The target is a luciferase-like monooxygenase from Mycobacteriaceae.

Target sequence: MTFLTVNASVAETTEEAQALLLPQLQMMGRLRTGQPLGALDLVEDAEATTMTPQAQAVVASGLRRAVVGSPTEAAEQVRALAEEFDVDEVMINPVGSARRGAEPATATARDTTLELLAKELF

Starting minibinder sequence: SLKIYALDIKIYKGVIFRPVPEKGKVKILDANDNILETVKYDPDADKSVITKEVEGIEIQINFYKLKQ

Folding the sequences together gives this model.
């Protein structure tokens, strides 16, 4: 395999990166357990959500497989995955959500993920 | 050397679409994993912006080489 795709959430802190990723993980939890899909939740709404044990297991699994963390952690995860799978091309799919009060049409978390990774890798 | 690309997919509105990115294409699935649309992009281009309408919803795919 010469091309690896990864879901990513990168922020200044690990905690923020994981929080921004949570809505996407819960969406996958709903998908994998046959629940209805809707718009990607705001971070605050995701944090208040109670998931079934089955859906929570999907969330936990997704967290372990994503590129998630501070710029240093995320860059190391990208390099480690490229080495593990012996690829020379990696595609970053930013999937972070928004916090309450963010401009509706913006993608600040996704832009930040790409900006911080670029700065750290290059 | 390692090449890093961004594939930034924007889907407007809370619909059941799920994008599955691959090299050279993005498959748009419904909640049952049926392929509603396959949107192609040139994986060798420096940059591609593709706008597509799937069931009345706009999807924008932005592909580019990541740089400092």
């Amino acid at each position: 395999m010469t091309f690896l795709t990864v879901n990513a959430s990168v922020a200044e802190t690990t905690e923020e990166a994981q929080a921004l990723l949570l809505p996407q993980l819960q969406m996958m939890g709903r998908l994998r357990t046959g629940q209805p899909l809707g718009a990607l939740d705001l971070v605050e709404d995701a944090e208040a959500t109670t998931m079934t044990p089955q859906a929570q297991a999907v969330v936990a699994s997704g967290l372990r497989r994503a590129v998630v963390g501070s710029p240093t952690e995320a860059a190391e995860q990208v390099r480690a995955l490229a080495e593990e799978f012996d690829v020379d091309e990696v595609m970053i799919n930013p999937v972070g959500s928004a916090r309450r009060g963010a401009e509706p049409a913006t993608a600040t978390a996704r832009d930040t993920t790409l900006e911080l990774l670029a700065k750290e890798l290059f | 050397s390692l090449k890093i690309y961004a594939l930034d997919i924007k889907i407007y509105k809370g619909v059941i679409f799920r994008p599955v990115p691959e090299k050279g294409k993005v498959k748009i699935l419904d909640a049952n994993d049926n392929i509603l649309e396959t949107v192609k992009y040139d994986p060798d281009a420096d940059k591609s912006v593709i706008t597509k309408e799937v069931e009345g919803i706009e999807i924008q795919i932005n592909f580019y080489k990541l740089k400092q």

Every structure and outcome here reflects how a prediction model sees the interface, and none is a laboratory measurement.

The first candidate puts threonine in place of the binder's Ile16 and glycine in place of its Ala31, and computed binding goes up. Thr16 only grazes target Leu37, where isoleucine packed, while Gly31 stays marginal. Elsewhere, binder Arg18 reaches that leucine, binder Pro21 meets target Asn93, and binder Lys10 forms a salt bridge with target Asp111, so the benefit may be indirect. Both swaps enter the baseline, the best design so far.

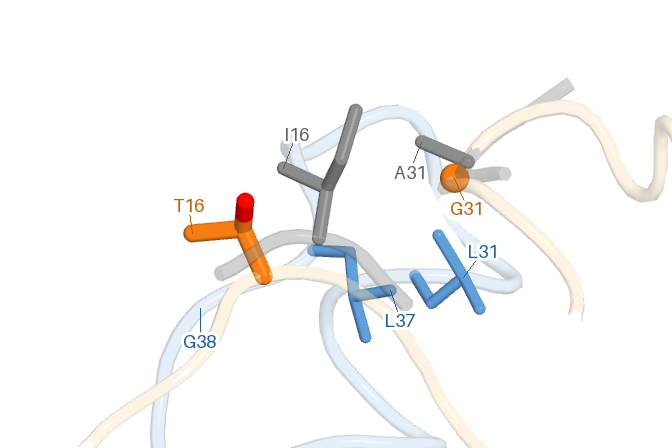
Thr16 and Gly31 near target Leu31, Leu37 and Gly38, with old side chains gray, new ones orange and target residues blue. Only one of the repeated predictions is pictured each time, with dashes for its possible hydrogen bonds; a bond that most other predictions lack is treated as absent in the text.

Valine in place of Tyr5 with tryptophan in place of Ala6 is predicted to impair binding severely. Val5 keeps the backbone pairing with the target strand but loses tyrosine's hydrogen bond to target Glu89. Trp6 spreads onto target Ile92, Leu117 and Ala118, while binder Asp8 loses its salt bridge to target Arg110, suggesting that the bulky ring displaces the binder's first strand.

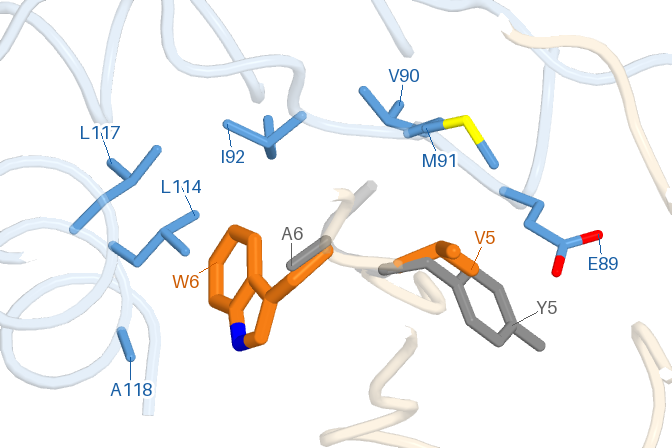
The Val5 and Trp6 swaps beside target Glu89, Met91, Ile92 and Leu114.

With threonine in place of Tyr5, glutamate in place of Asp8, lysine in place of Ile9 and tryptophan in place of Phe63, computed binding drops sharply. The model cannot place the binder reliably. Both original aromatic rings lay against target Phe3 and Met91, so disruption of that hydrophobic patch is one possible cause.

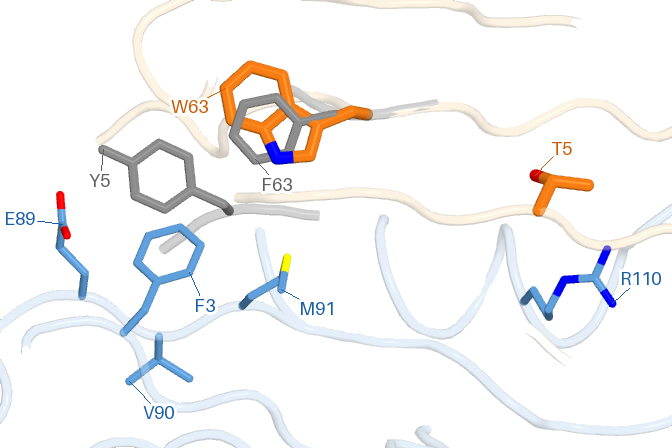
The Thr5 and Trp63 swaps, laid onto the baseline pose, near target Phe3, Glu89 and Met91.

A candidate with asparagine in place of Asp8, serine in place of Val15, tyrosine in place of Arg18 and isoleucine in place of Asn62 scores above the baseline. Asn8 gives up the salt bridge to target Arg110 but hydrogen-bonds to target Asp111, formerly a like-charged neighbor. Tyr18 keeps contact with target Leu31 and Leu37 without putting a positive charge near target Arg32. Ser15 loses a backbone hydrogen bond to target Ala39, and Ile62 makes no lasting contact. Relief of charge repulsion plausibly helps, though no swap is isolated. All four carry forward.

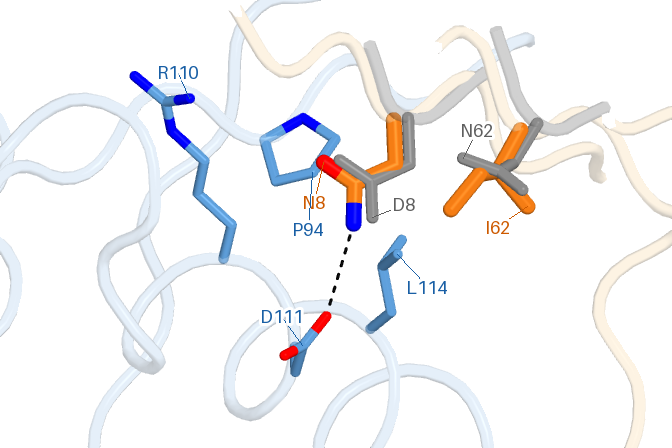
The Asn8 and Ile62 swaps, shown with target Pro94, Arg110, Asp111 and Leu114.

Leucine in place of Ile11 and tyrosine in place of Leu66 are predicted to destabilize the complex. Tyr66 adds packing against target Ile92 and Leu121 and hydrogen bonds to the backbone of target Leu114 and Ala118. Position 11 shifts its light touch from target Ala105 to Arg110, and binder Tyr12 leaves target Thr106. That rearrangement may outweigh the added contacts.

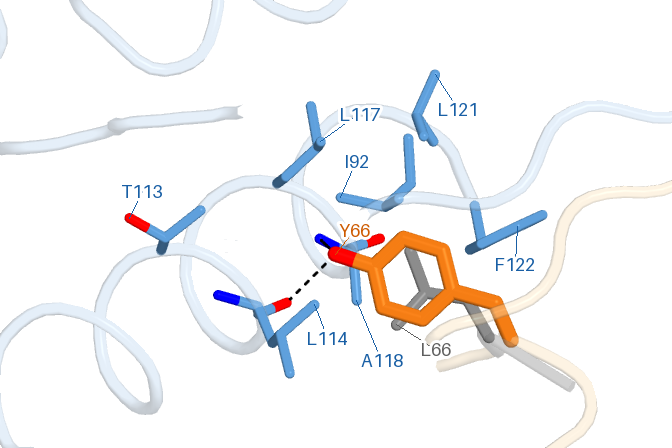
Tyrosine in place of Leu66 among target Ile92, Leu114, Ala118 and Phe122.

Computed binding holds about level with threonine in place of Asp30 and aspartate in place of Lys67. Position 30 still brushes target Leu37, and Asp67 settles against target Phe122 to no evident advantage. The baseline is unchanged.

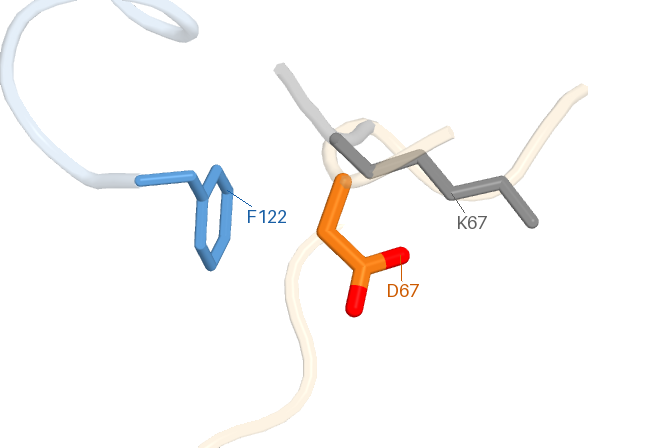
Aspartate in place of Lys67 beside target Phe122.

With leucine in place of Glu22 and lysine in place of Tyr64, the design is less likely to bind, by the model. Position 22 loses a glancing contact with target Phe3, and position 64 loses one with target Leu114. Such faint contacts explain little of the decline.

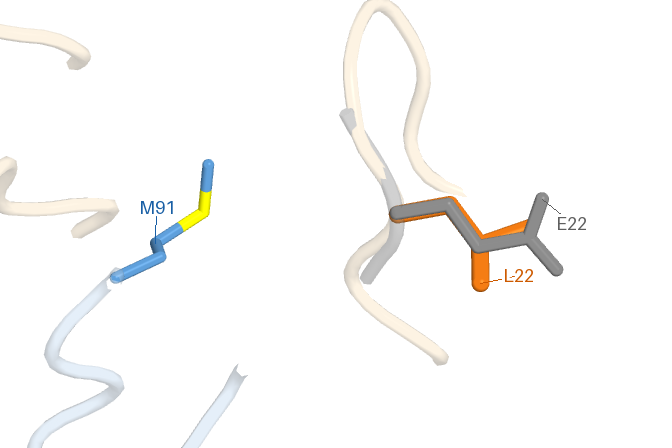
Leucine in place of Glu22 near target Met91.

Leucine in place of Tyr64 with asparagine in place of Lys67 scores below the baseline. Asn67 rests on target Phe122, but position 64 again leaves target Leu114, and binder Leu66 loses target Leu117. Tyr64 may help position this end of the binder against the target helix.

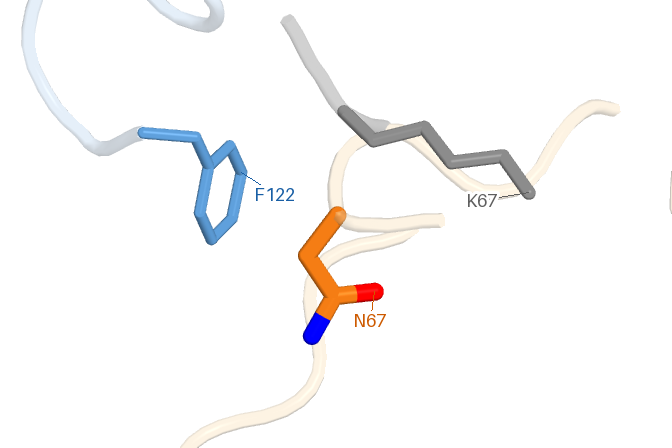
Asparagine in place of Lys67 beside target Phe122.

Isoleucine in place of Tyr12 and glutamine in place of Glu22 leave computed binding essentially unchanged. Position 12 loses its packing on target Thr106, binder Lys10 gains target Ala107, and Gln22 skims target Met91. The Tyr12 contact appears dispensable here, but neither swap is kept.

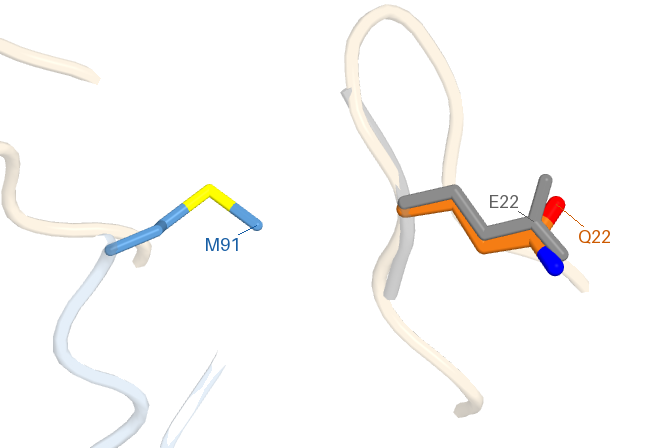
Glutamine in place of Glu22 near target Met91.

Leucine in place of Tyr41 together with tyrosine in place of Leu66 is predicted to improve binding. Leu41 packs against target Met91, a good nonpolar partner that the old ring only brushed. Tyr66 again sits among the target's hydrophobic side chains, with its hydroxyl bonded to the backbone of Leu114 and Ala118. Binder Leu2 also gains target Val87, Glu89 and Val90. Since Tyr66 made the same contacts in a losing candidate, the accompanying swap appears to matter. This pair joins the baseline.

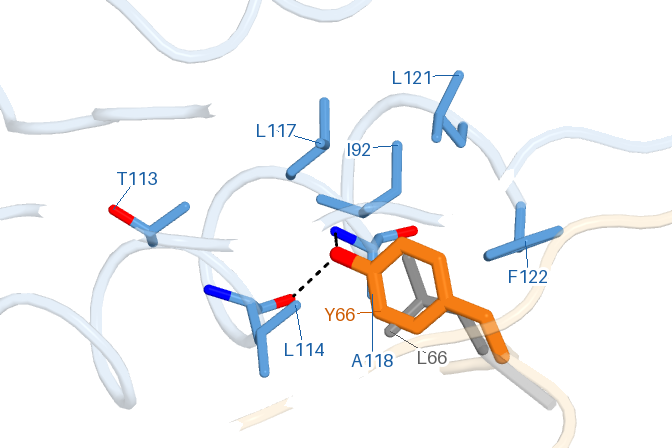
Tyrosine in place of Leu66 with target Leu114, Leu117, Ala118 and Leu121.

Aspartate in place of Asn8, arginine in place of Tyr18, alanine in place of Gly31 and glycine in place of Asp33 send computed binding far down. Asp8 regains the salt bridge to target Arg110 but again sets its charge beside target Asp111. Arg18 holds only target Leu31, whereas tyrosine also covered target Met28 and Leu37. Repulsion and lost packing may both contribute, while contacts at binder positions 31 and 33 are unchanged.

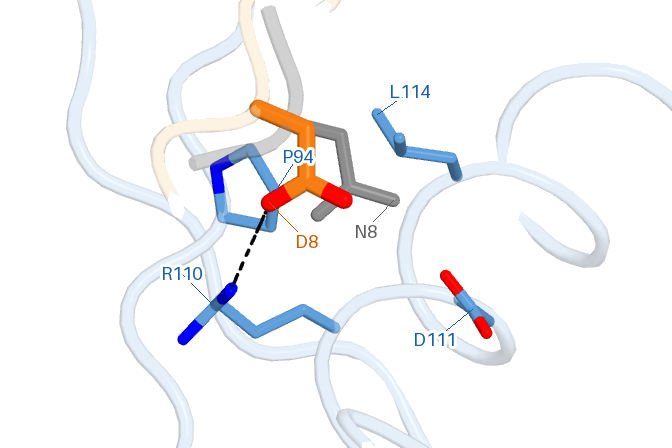
Aspartate in place of Asn8 near target Arg110 and Asp111.

The candidate with valine in place of Ile9 and glutamate in place of Lys13 is less likely to bind, by the model. Val9 preserves the backbone hydrogen bond to target Arg110, and position 13 has no stable contact either way. Binder Leu2 loses its recently gained packing, but the local contacts offer no explanation.

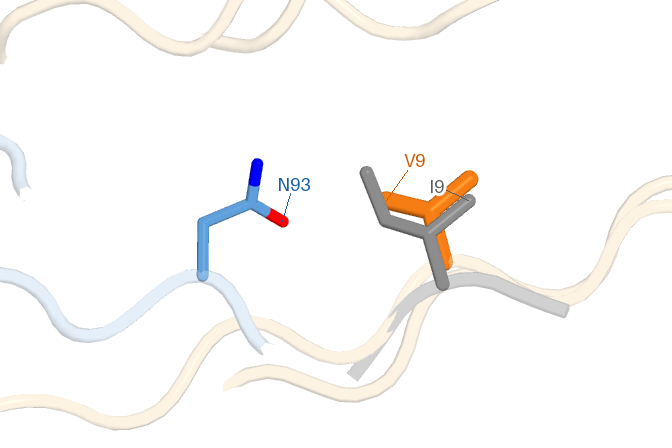
Valine in place of Ile9, shown with target Asn93.

Lysine in place of Leu2, isoleucine in place of Leu7, glycine in place of Lys10 and methionine in place of Leu41 are predicted to destabilize the complex greatly. No dependable binding arrangement emerges. In the baseline, the three leucines pack along the target strand and its surroundings, and Lys10 pairs with target Asp111. Several anchors change together, so the damage cannot be assigned to one.

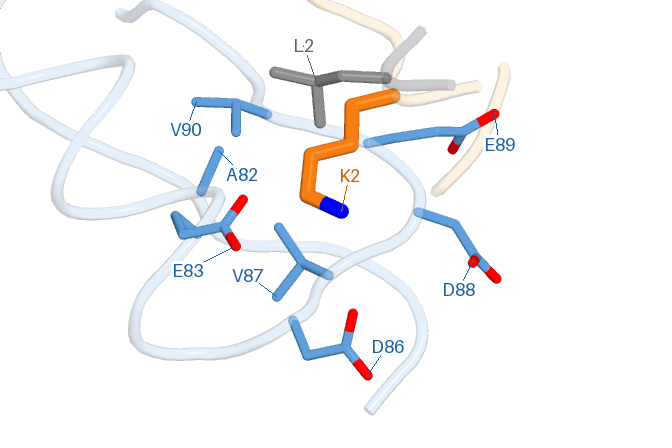
Lysine in place of Leu2 near target Ala82, Val87, Asp88 and Val90.

With glutamate in place of Lys10, glutamine in place of Glu22, leucine in place of Phe63 and arginine in place of Tyr64, the design scores far below the baseline. Its position on the target becomes uncertain. Glu10 would face target Asp111 with a like charge, and Leu63 removes a ring from target Met91. These are likelier causes than Gln22, which was tolerated earlier, and losing Tyr64 may add to them.

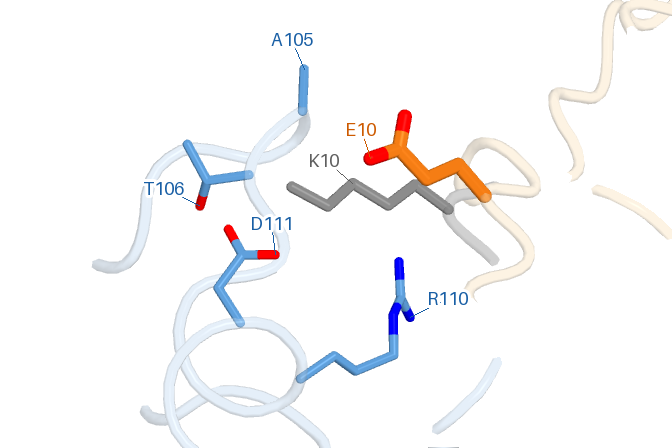
Glutamate in place of Lys10 near target Thr106, Arg110 and Asp111.

Glutamine in place of Pro21 and asparagine in place of Gly31 make the design much less likely to bind, by the model. The complex has no well-defined geometry. Pro21 sat against target Thr5 and Asn93, where a longer polar side chain may fit poorly, although Asn31 could also disturb its own loop.

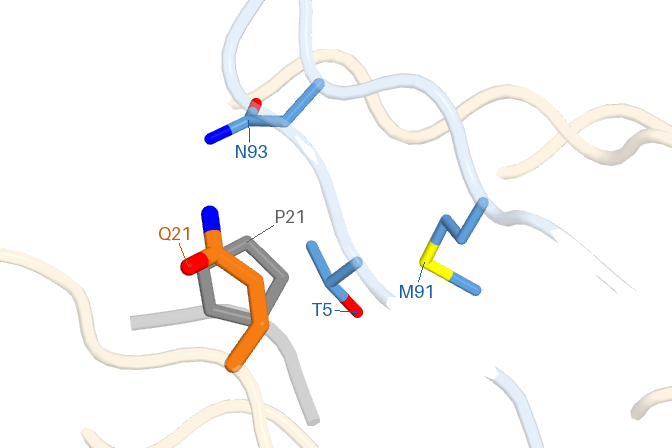
Glutamine in place of Pro21 beside target Thr5, Met91 and Asn93.

Leucine in place of Ile11 with tryptophan in place of Glu22 is predicted to impair binding strongly. Leu11 loses both packing and a backbone hydrogen bond with target Ala105, and Trp22 finds no lasting partner despite its size. Binder Leu2 also loses packing. Isoleucine's branching near the backbone favors an extended chain, which may suit position 11.

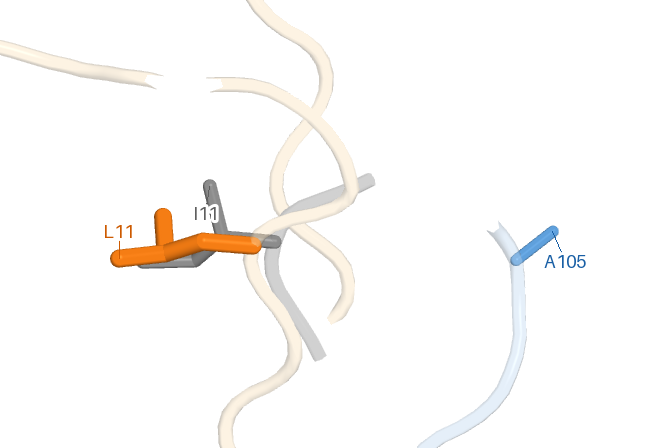
Leucine in place of Ile11 near target Ala105.

For histidine in place of each of Asn8, Lys23 and Phe63, plus lysine in place of Pro21, computed binding falls steeply. The model finds no convincing placement. Mostly neutral histidine is a poor substitute for Lys23 in its salt bridge to target Glu89, and the other swaps alter residues contacting target Asp111, Met91 and Thr5. Any could contribute.

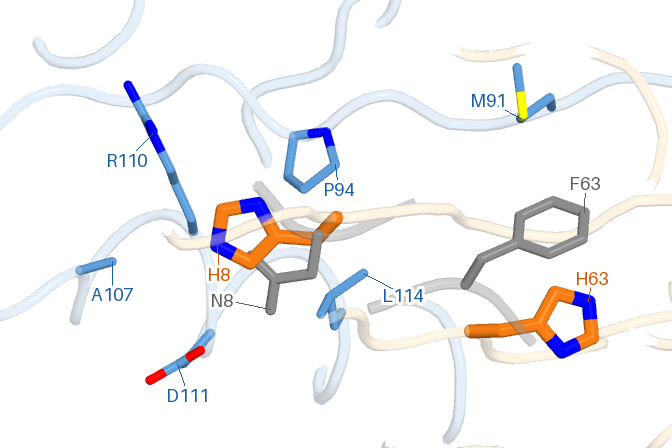
The His8 and His63 swaps with target Met91, Arg110, Asp111 and Leu114.

A candidate with aspartate in place of Asn8 and lysine in place of Glu22 scores far below the baseline. Asp8 again trades a hydrogen bond to target Asp111 for a nearby like charge, while recovering the salt bridge to target Arg110. Lys22 loses faint contacts with target Phe3, Thr5 and Met91. The result fits a preference for asparagine over aspartate, though the charge reversal at position 22 may share responsibility.

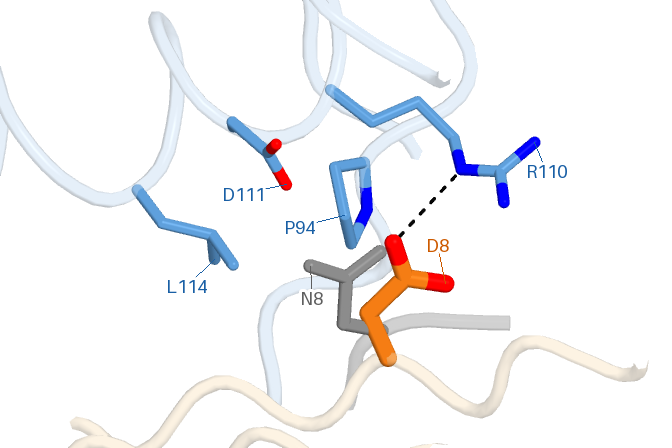
Aspartate in place of Asn8 among target Pro94, Arg110, Asp111 and Leu114.

With tyrosine in place of Lys10 and glutamate in place of Ile11, computed binding goes down. Tyr10 replaces the salt bridge to target Asp111 with a hydrogen bond and packing, while Glu11 lets go of target Ala105. Binder Ser15 also loses the backbone hydrogen bond to target Ala39 that it has regained in the baseline. The ring's contacts apparently do not compensate.

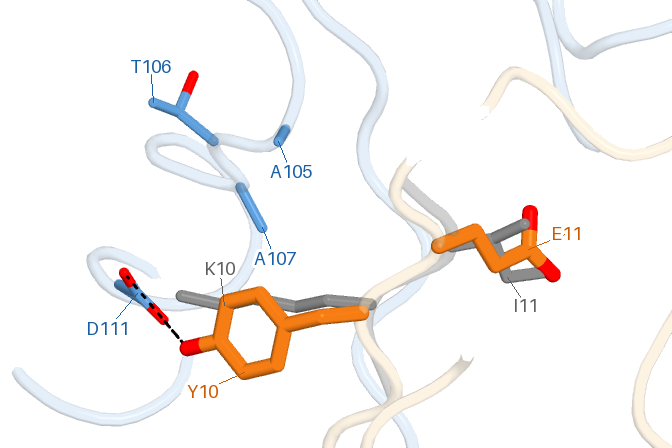
The Tyr10 and Glu11 swaps near target Ala105, Thr106, Ala107 and Asp111.

The best design is the baseline carrying Asn8, Ser15, Thr16, Tyr18, Gly31, Leu41, Ile62 and Tyr66. Its predicted binding is far above that of the starting design, and its interface is modelled with confidence.

Final sequence: SLKIYALNIKIYKGSTFYPVPEKGKVKILDGNDNILETVKLDPDADKSVITKEVEGIEIQIIFYKYKQ

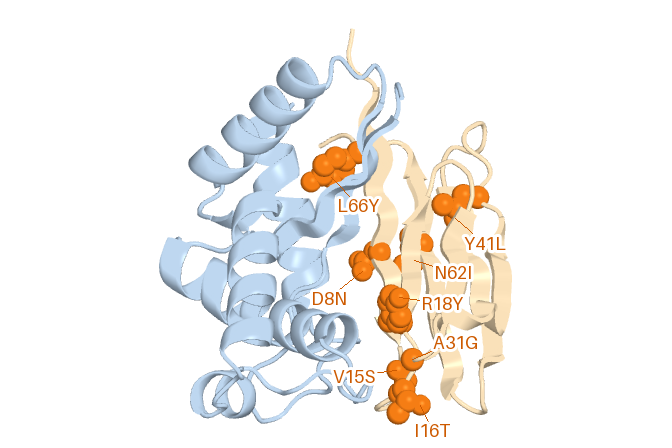
The final complex, with the target pale blue, the binder pale orange and side chains that differ from the start as orange spheres.

The predictions favor a binder strand whose positions 3, 5 and 7 pair with the backbone of target Asp88, Val90 and Ile92. Around it they favor hydrophobic cover, with binder Tyr5, Leu7, Leu41 and Phe63 on target Met91, binder Leu2 near target Val87, and a compact Pro21 against target Thr5. A small side chain at binder position 6 and a large hydrophobic one at 66 face the target's Leu114 helix, while binder Tyr18 covers target Met28, Leu31 and Leu37. The preferred polar partners are neutral Asn8 and positive Lys10 for target Asp111, and Tyr5 and Lys23 for target Glu89. Binder Ile11 holds the target loop at Ala105.

The predictions disfavor acidic side chains near target Asp111, tryptophan at binder position 6, and replacement of binder Tyr5, Ile11, Pro21, Phe63 or Tyr64. Because every candidate combines swaps, each of these preferences remains an inference.